# Side-chain swaps in an antibody Fv against acetolactate synthase

The target was acetolactate synthase from Bacteroidota, possibly a single domain of it: MKTIKQISIFLENQRGKLSDILTALKDENIEIQAASVADTIDYGILRLITSNQVKASELLSAKGHLVIINEVLAIEVESDTAAFANAIDVLTSGGCTINYLYTFHKAGKLVLIIRPSNLEKAEKVALSNGLNLIRGWE

The starting Fv, with its heavy and light chains each numbered sequentially, was: VH: QVQLVESGPGRVKPSQTLSLTCTVSGDSVMSKGVLWNWIRQPAGKELEWIGRILGRGVLGYNPSLKSRVTISVDRSKNEFSLTLNSVTAADTAVYFCGRSGPGLYLDYWGQGTLVTVSS VL: AIQMTQSPSTLSASVGDRVTITCRASQDIGKTLAWYQQKPGKAPKLLIYDASKLQSGVPTRFSGSGSGTEFTLTISSLQPDDFASYYCQQILINGTFGRGTKVEIK

Predicted complex (target, then binder):
């Protein structure tokens, strides 16, 4: 399956936890490529794409943060609204539900980070319609 | 001291729904940084992680079971539950509940409860 | 999904022997690996976390090593209480267990 690793960090009722996480990554020269923050009733969720997901997860876990890895799709499109909209239309027309989405720019392109409700189905729909699924960093 | 006790029917008929509850004492199901897990083990076979929940939000399910499994929390009773739909004989196992901290390893386990799927 | 290959499946040993059990992950998991001991009819007991860190109350004859894809549990001098089944668990994604190693009396 063509997926990448996403770090999910659970922010439980603590101000300043985001700053501590960012400082720890900076101190280890781990670059953040994309970030998204969501709140739930019980906790906040910080979602990260970094230059080294395994090292980042180990580092943050060792510092006491609750960290998990999720698999997500990374779809590279041209950096314009039409390309973004087309990618979304492909997925939704193919019967996919998107749980969350965020983006970042890489080398003049737009990368869509997508967590669908059915990862296998969304991968198939994306590939069948010529969307460029990319893998994580090596 | 933290204790986990599984409860539920020992026998479930094929195609029906298996429902189990884990009663937690000595800790809160809503404790920060604490995840609640379900694990199962068929007789003489390997351990199989089923899923985990933080507060009321499920963090993940085993992909092989995801279409049939639900984990939920009852804050008022200090319990968390497992529901497994459409069971077959292959779902016969000892079911354990377990606690994990930020490192995600399982440091506390219940004693286990046998669930047999048979007519 | 991350697959865990645990070997051997069964190991016969005598008290006093040095015992080595291995797990191999299908992809780099760093040090996100735990080892458990399970006796018949009982729940598993955590021995090792973060690949090499000993859980409180676990005898020092148990040790773990490895990083990336290859991991080892070592019992330096096997004791009667150590005849049991041993499982590794990768924790990076979803928490997959190895198939187990049964350590039996020779």
């Amino acid at each position: 399956m063509k997926t990448i690793k996403q770090i999910s960090i659970f922010l439980e009722n603590q101000r300043g936890k985001l700053s501590d996480i960012l400082t720890a990554l900076k101190d280890e020269n781990i670059e953040i490529q994309a970030a998204s923050v969501a709140d739930t009733i019980d906790y906040g969720i910080l979602r990260l794409i970094t230059s080294n997901q395994v090292k980042a997860s180990e580092l943050l876990s060792a510092k006491g943060h609750l960290v998990i890895i999720n698999e997500v799709l990374a779809i590279e499109v041209e950096s314009d609204t039409a390309a973004f909209a087309n990618a979304i239309d492909v997925l939704t027309s193919g019967g996919c539900t998107i749980n969350y989405l965020y983006t970042f720019h890489k080398a003049g392109k737009l990368v869509l980070i997508i967590r669908p409700s059915n990862l296998e189905k969304a991968e198939k729909v994306a590939l069948s319609n010529g969307l460029n699924l990319i893998r994580g960093w090596e | 001291q933290v204790q986990l006790v599984e409860s539920g029917p020992g026998r479930v008929k094929p195609s029906q729904t298996l429902s189990l509850t884990c009663t937690v004492s000595g800790d809160s199901v809503m404790s920060k940084g604490v995840l609640w897990n379900w694990i199962r083990q068929p007789a003489g076979k390997e351990l199989e992680w089923i899923g985990r929940i933080l507060g009321r939000g499920v963090l993940g399910y085993n992909p092989s079971l995801k279409s049939r499994v639900t984990i939920s929390v009852d804050r008022s009773k200090n319990e968390f539950s497992l529901t497994l739909n459409s069971v077959t004989a292959a779902d016969t196992a000892v079911y354990f509940c377990g606690r994990s901290g930020p490192g995600l390893y399982l440091d506390y386990w219940g004693q286990g409860t046998l669930v047999t799927v048979s007519s | 999904a991350i697959q865990m290959t645990q070997s051997p499946s069964t190991l016969s040993a005598s008290v006093g022997d040095r015992v080595t059990i291995t797990c191999r992950a299908s992809q780099d998991i760093g040090k996100t690996l735990a080892w458990y001991q399970q006796k018949p009819g009982k729940a598993p007991k955590l021995l090792i976390y973060d690949a090499s860190k000993l859980q409180s109350g676990v005898p020092t004859r148990f040790s773990g090593s490895g990083s990336g894809t290859e991991f080892t549990l070592t019992i330096s001098s096997l004791q009667p209480d150590d005849f049991a089944s041993y499982y590794c668990q990768q924790i990076l994604i979803n928490g997959t267990f190895g198939r187990g190693t049964k350590v039996e009396i020779k």

Both the complexes and the binding outcomes described here were computed, not measured.

## Step 1: Light Gln27→Asn

Light Gln27→Asn, in CDR-L1, was predicted to be very harmful. Glutamine had made a hydrogen bond to target Lys5, and with asparagine the Fv could not be placed reliably on the target. Asparagine carries the same amide on a side chain one methylene shorter, so the likely problem was reach. The starting sequence remained the working design.

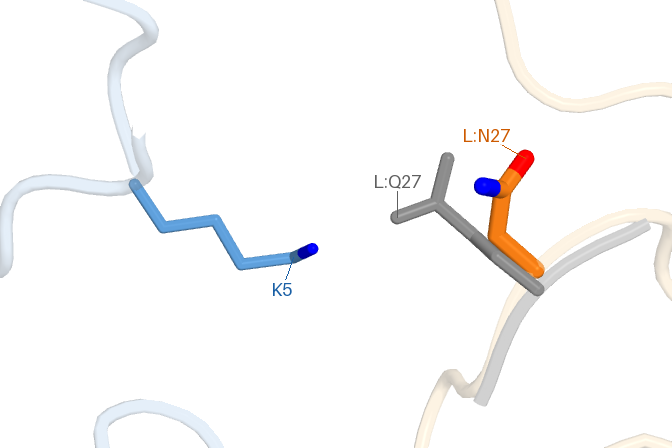
Light Gln27→Asn is overlaid on the earlier pose near target Lys5, with the old side chain in gray, the new one in orange and the target residue in blue. These views use one predicted model apiece and draw its polar contacts as dashes; the text goes by what most predictions agree on, which may be fewer bonds.

## Step 2: Heavy Arg56→Tyr

In CDR-H2, heavy Arg56→Tyr was predicted to be harmless, performing about as well as the working design. Arginine had formed a salt bridge and a backbone hydrogen bond with target Asp42. Tyrosine instead lay against target Asp42 and Tyr43, while heavy Pro102 gained a contact with target Gly64. The new packing apparently made up for the lost polar interactions without improving on them, and arginine was kept.

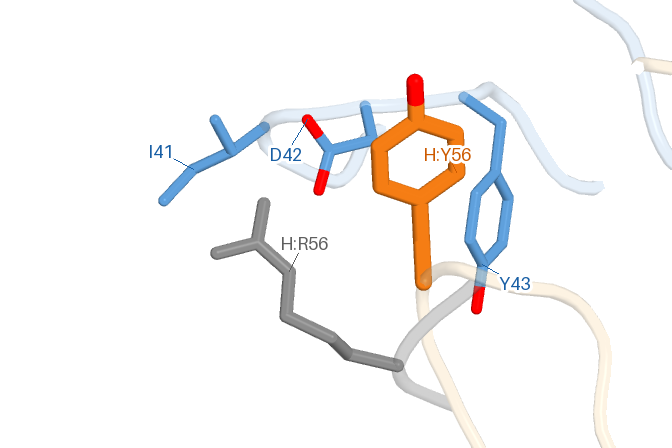
Heavy Arg56→Tyr is shown with target Ile41, Asp42 and Tyr43.

## Step 3: Heavy Arg56→Ile

The prediction for heavy Arg56→Ile was strongly harmful. Where arginine had engaged target Asp42, the variant yielded no dependable binding arrangement. Isoleucine is short, branched and uncharged, so it probably could supply neither the ion pair of arginine nor the broad packing surface of tyrosine. The swap was discarded.

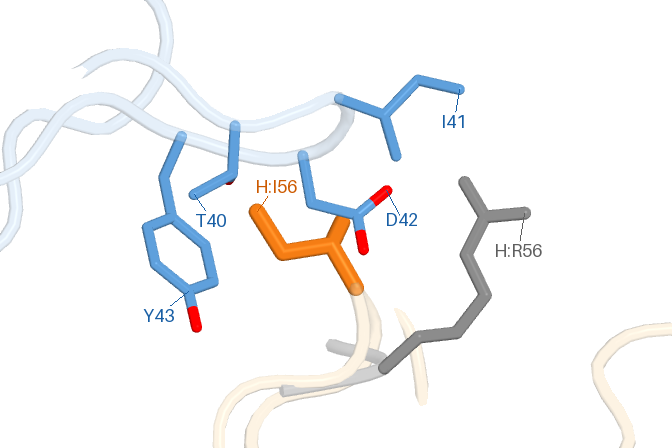
Heavy Arg56→Ile is laid onto the earlier pose beside target Thr40, Ile41, Asp42 and Tyr43.

## Step 4: Heavy Arg56→Asn

Heavy Arg56→Asn was also predicted to be very harmful. It removed the charge that had paired with target Asp42, and the modeled complex became uncertain. Polarity alone did not suffice. Taken together, the variants suggested that this position needed a side chain large enough to reach the target, and arginine stayed.

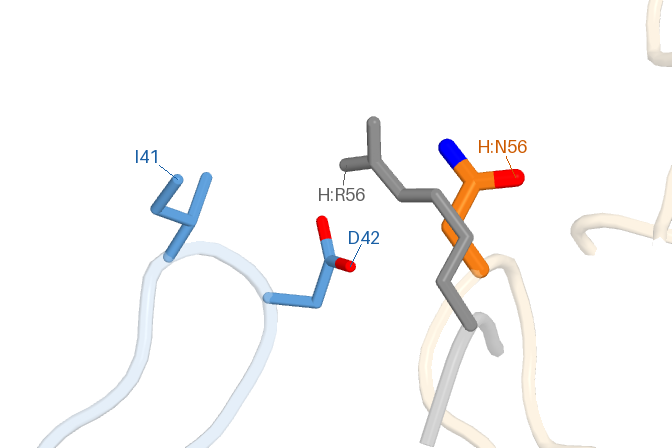
Heavy Arg56→Asn appears with target Ile41 and Asp42.

## Step 5: Heavy Gly57→Ile

At the next position in CDR-H2, heavy Gly57→Ile was predicted to be helpful. Glycine had only grazed target Tyr43, whereas isoleucine packed against it. Backbone hydrogen bonds from heavy Gly33 to target Glu12 and from heavy Arg56 to target Asp42 were lost in this model. Covering an aromatic side chain with a hydrocarbon one plausibly outweighed those losses, and heavy Ile57 entered the working design.

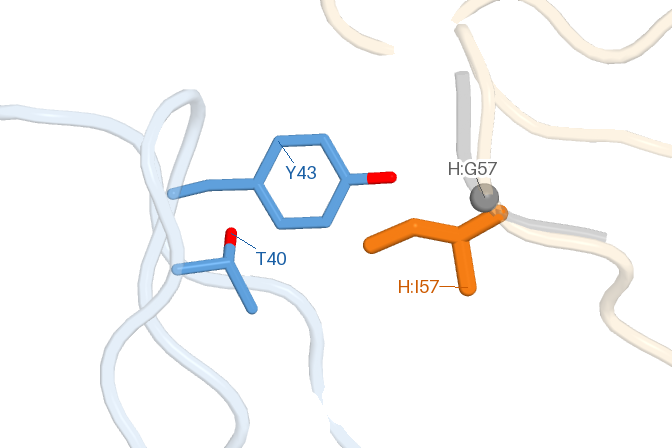
Heavy Gly57→Ile is shown beside target Thr40 and Tyr43.

## Step 6: Light Leu92→Ala

Light Leu92→Ala, in CDR-L3, came out as severely harmful in the prediction. Leucine had rested against target Lys5 and Ile69, and the alanine variant had no well-defined position on the target. An isoleucine and the aliphatic stem of a lysine both offer nonpolar surface, which a lone methyl group was probably too small to cover. The working design kept leucine.

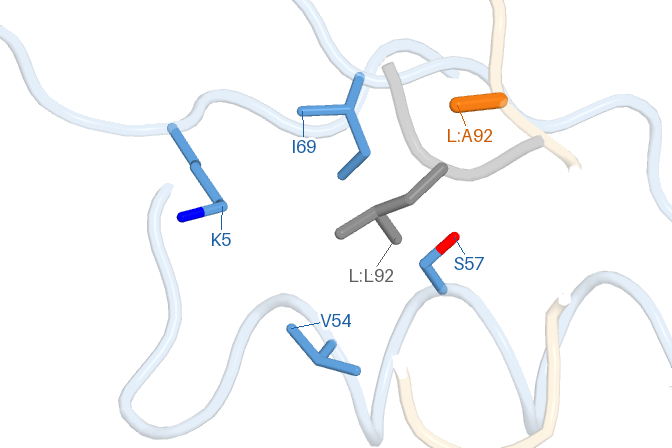
Light Leu92→Ala is superimposed on the earlier pose with target Lys5, Val54, Ser57 and Ile69.

## Step 7: Light Thr32→Leu

A helpful effect was predicted for light Thr32→Leu in CDR-L1. Threonine had made no consistent contact with the target, but leucine reached target Glu58. Although glutamate ends in a charge, its methylene groups can accommodate a nonpolar neighbor, which may explain the gain. Elsewhere, a hydrogen bond from heavy framework Lys66 to the backbone of target Ser117 disappeared. The swap was carried forward alongside heavy Ile57.

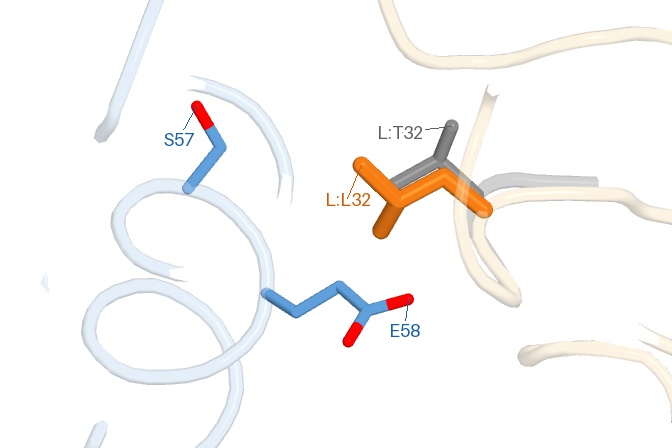
Light Thr32→Leu is drawn with target Ser57 and Glu58.

## Step 8: Light Ile29→Val

Light Ile29→Val was predicted to be harmless, with essentially no change. Before and after the swap, this CDR-L1 residue only brushed target Val54. The deleted methyl group therefore seemed to contribute little to recognition, and the working design retained isoleucine.

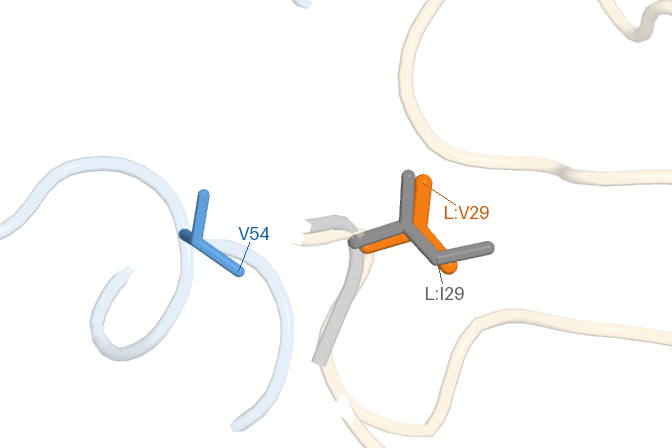
Light Ile29→Val is shown near target Val54.

## Step 9: Light Gly30→Ile

Light Gly30→Ile, in the same loop, was predicted to be highly harmful. Glycine had made glancing contact with target Val54 and Glu58. With isoleucine, the Fv adopted a different pose, in which the new side chain merely skimmed target Gln14. There may have been no room for a side chain in the original arrangement, or the loop may have needed a backbone conformation that favors glycine. The swap was dropped.

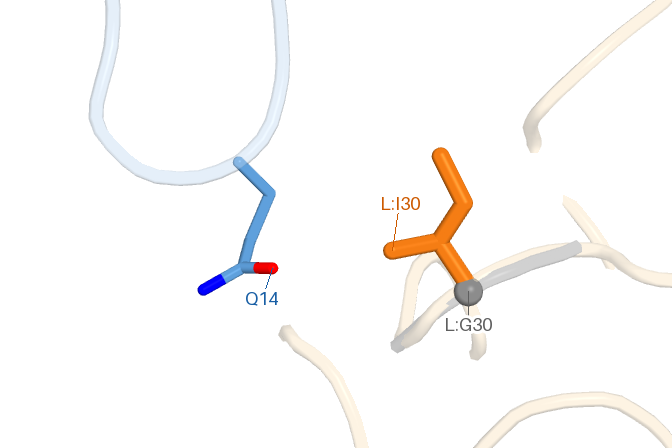
Light Gly30→Ile is shown with target Gln14, with the earlier binder laid onto the variant's pose.

## Step 10: Light Leu92→Tyr

The CDR-L3 swap light Leu92→Tyr was predicted to be helpful. In the working design at this stage, leucine packed only against target Ile69. Tyrosine kept that contact and extended to target Lys5 and to Gln53, Val54 and Ser57 on a target helix. Heavy Pro102 also came to rest on target Leu66.

The larger ring appeared to span the space between the target's strands and its helix. That reading fitted the whole series, in which predicted binding improved with size from alanine through leucine to tyrosine. Light Tyr92 joined heavy Ile57 and light Leu32 in the working design.

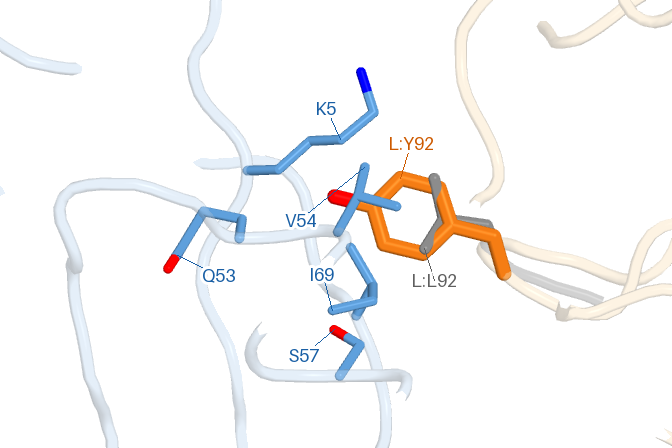
Light Leu92→Tyr is shown among target Lys5, Gln53, Val54, Ser57 and Ile69.

## Step 11: Light Gly30→Gln

For light Gly30→Gln, the predicted effect was very harmful. Glycine had sat just within reach of target Val54 and Glu58, and glutamine left the placement of the Fv unresolved. A flexible polar side chain had now fared poorly, as had a branched nonpolar one, which pointed toward a constraint of space or backbone shape. Glycine was retained.

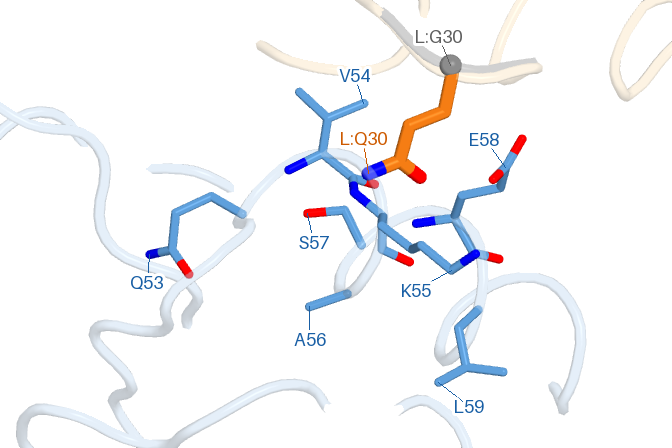
Light Gly30→Gln is overlaid on the earlier pose beside the target segment from Gln53 to Leu59.

## Step 12: Light Lys31→Gly

Light Lys31→Gly was predicted to be harmless, leaving the design about level. Lysine had both packed against target Glu58 and made a backbone hydrogen bond to it. Glycine gave up the packing but preserved the hydrogen bond, suggesting that this CDR-L1 position contributed mainly through its main chain. With no clear gain, the swap was not adopted.

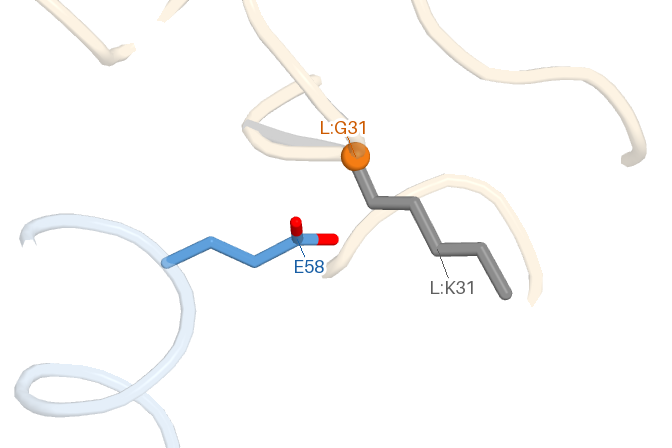
Light Lys31→Gly appears next to target Glu58.

## Step 13: Light Leu32→Asn

Light Leu32→Asn was predicted to be severely harmful. Leucine had lain against target Ser57 and Glu58, whereas asparagine gave no trustworthy complex. The two side chains are similar in size, but an amide is costly to bury without hydrogen-bond partners. Lost packing alone did not explain the result, because earlier designs had docked with a threonine that made no steady contact there. Leucine stayed in the working design.

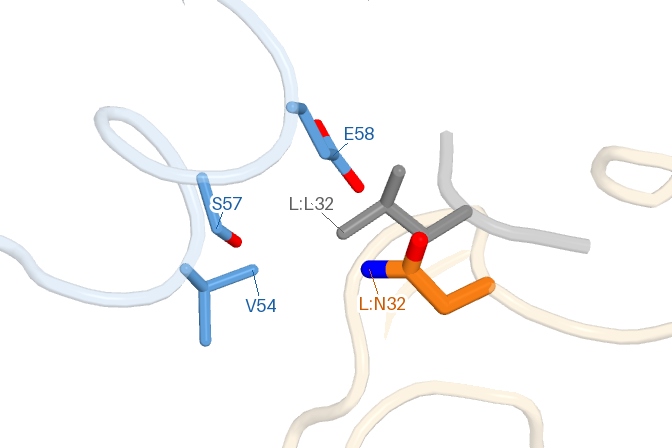
Light Leu32→Asn is drawn with target Val54, Ser57 and Glu58.

## Step 14: Light Gly30→Ile

Light Gly30→Ile, now tested with light Tyr92 present, was again predicted to be very harmful. The faint contacts of glycine with target Val54 and Glu58 gave way to a changed pose, with isoleucine just touching target Gln14. The broader packing in CDR-L3 evidently did not relax the constraint on this position, and the working design was left unchanged.

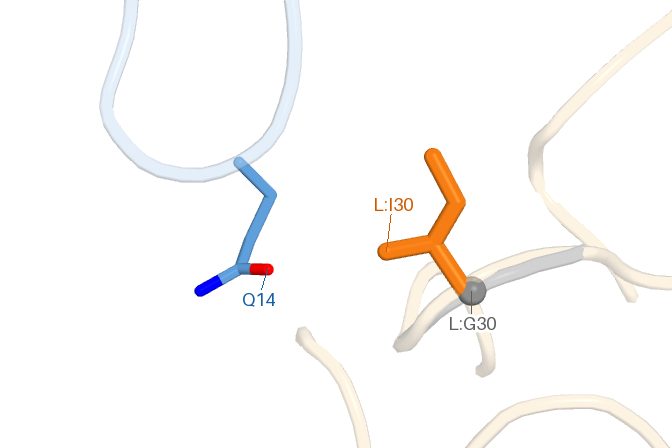
Light Gly30→Ile appears near target Gln14, with the earlier binder superimposed on the variant's pose.

## The resulting design

The best design carried heavy Gly57→Ile / light Thr32→Leu / light Leu92→Tyr. It was predicted to bind far better than the starting Fv, and its interface was modeled with confidence.

Its sequence was: VH: QVQLVESGPGRVKPSQTLSLTCTVSGDSVMSKGVLWNWIRQPAGKELEWIGRILGRIVLGYNPSLKSRVTISVDRSKNEFSLTLNSVTAADTAVYFCGRSGPGLYLDYWGQGTLVTVSS VL: AIQMTQSPSTLSASVGDRVTITCRASQDIGKLLAWYQQKPGKAPKLLIYDASKLQSGVPTRFSGSGSGTEFTLTISSLQPDDFASYYCQQIYINGTFGRGTKVEIK

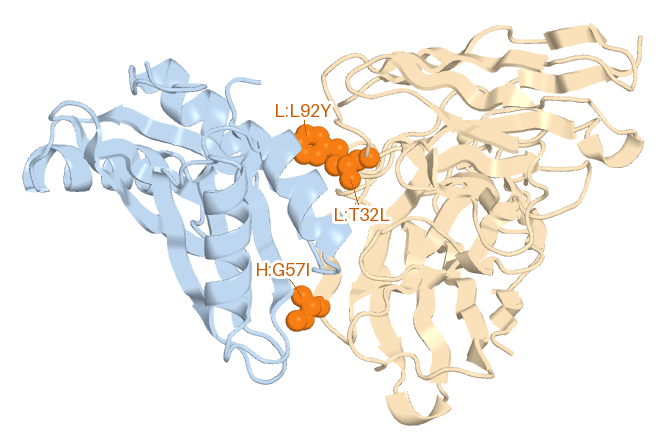
The whole complex is shown with the target in pale blue, the Fv in pale orange and the side chains of heavy Ile57, light Leu32 and light Tyr92 as orange spheres.

## What the predictions favored for this target

The predictions favored nonpolar coverage of the target's strands and adjoining loops. Heavy Leu35, Leu54, Leu59, Pro102 and Leu104 together covered target Phe10, Tyr43, Leu66 and Ile68, while light Ile93 lay against target Lys5, Ile69 and Glu71. Heavy Lys32 and the backbone of heavy Gly33 engaged target Glu12 in the final model, and light Asp28 met target Val54. None of these positions was varied, so their roles rested on the modeled contacts alone.

The predicted gains came from larger hydrophobic or aromatic side chains where target surface lay within reach. Tyrosine suited light 92, between the strands and the helix, and leucine suited light 32, against target Ser57 and Glu58. Isoleucine suited heavy 57, although its packing on target Tyr43 was not among the main contacts of the final model.

Other positions appeared to depend on reach or shape. The predictions favored glutamine at light 27 for its hydrogen bond to target Lys5, a large residue such as arginine or tyrosine at heavy 56, and glycine at light 30. Valine at light 29 and glycine at light 31 were tolerated without benefit. The swaps to avoid were those that shortened light 27, light 92 or heavy 56, put asparagine at light 32, or added a bulky side chain at light 30.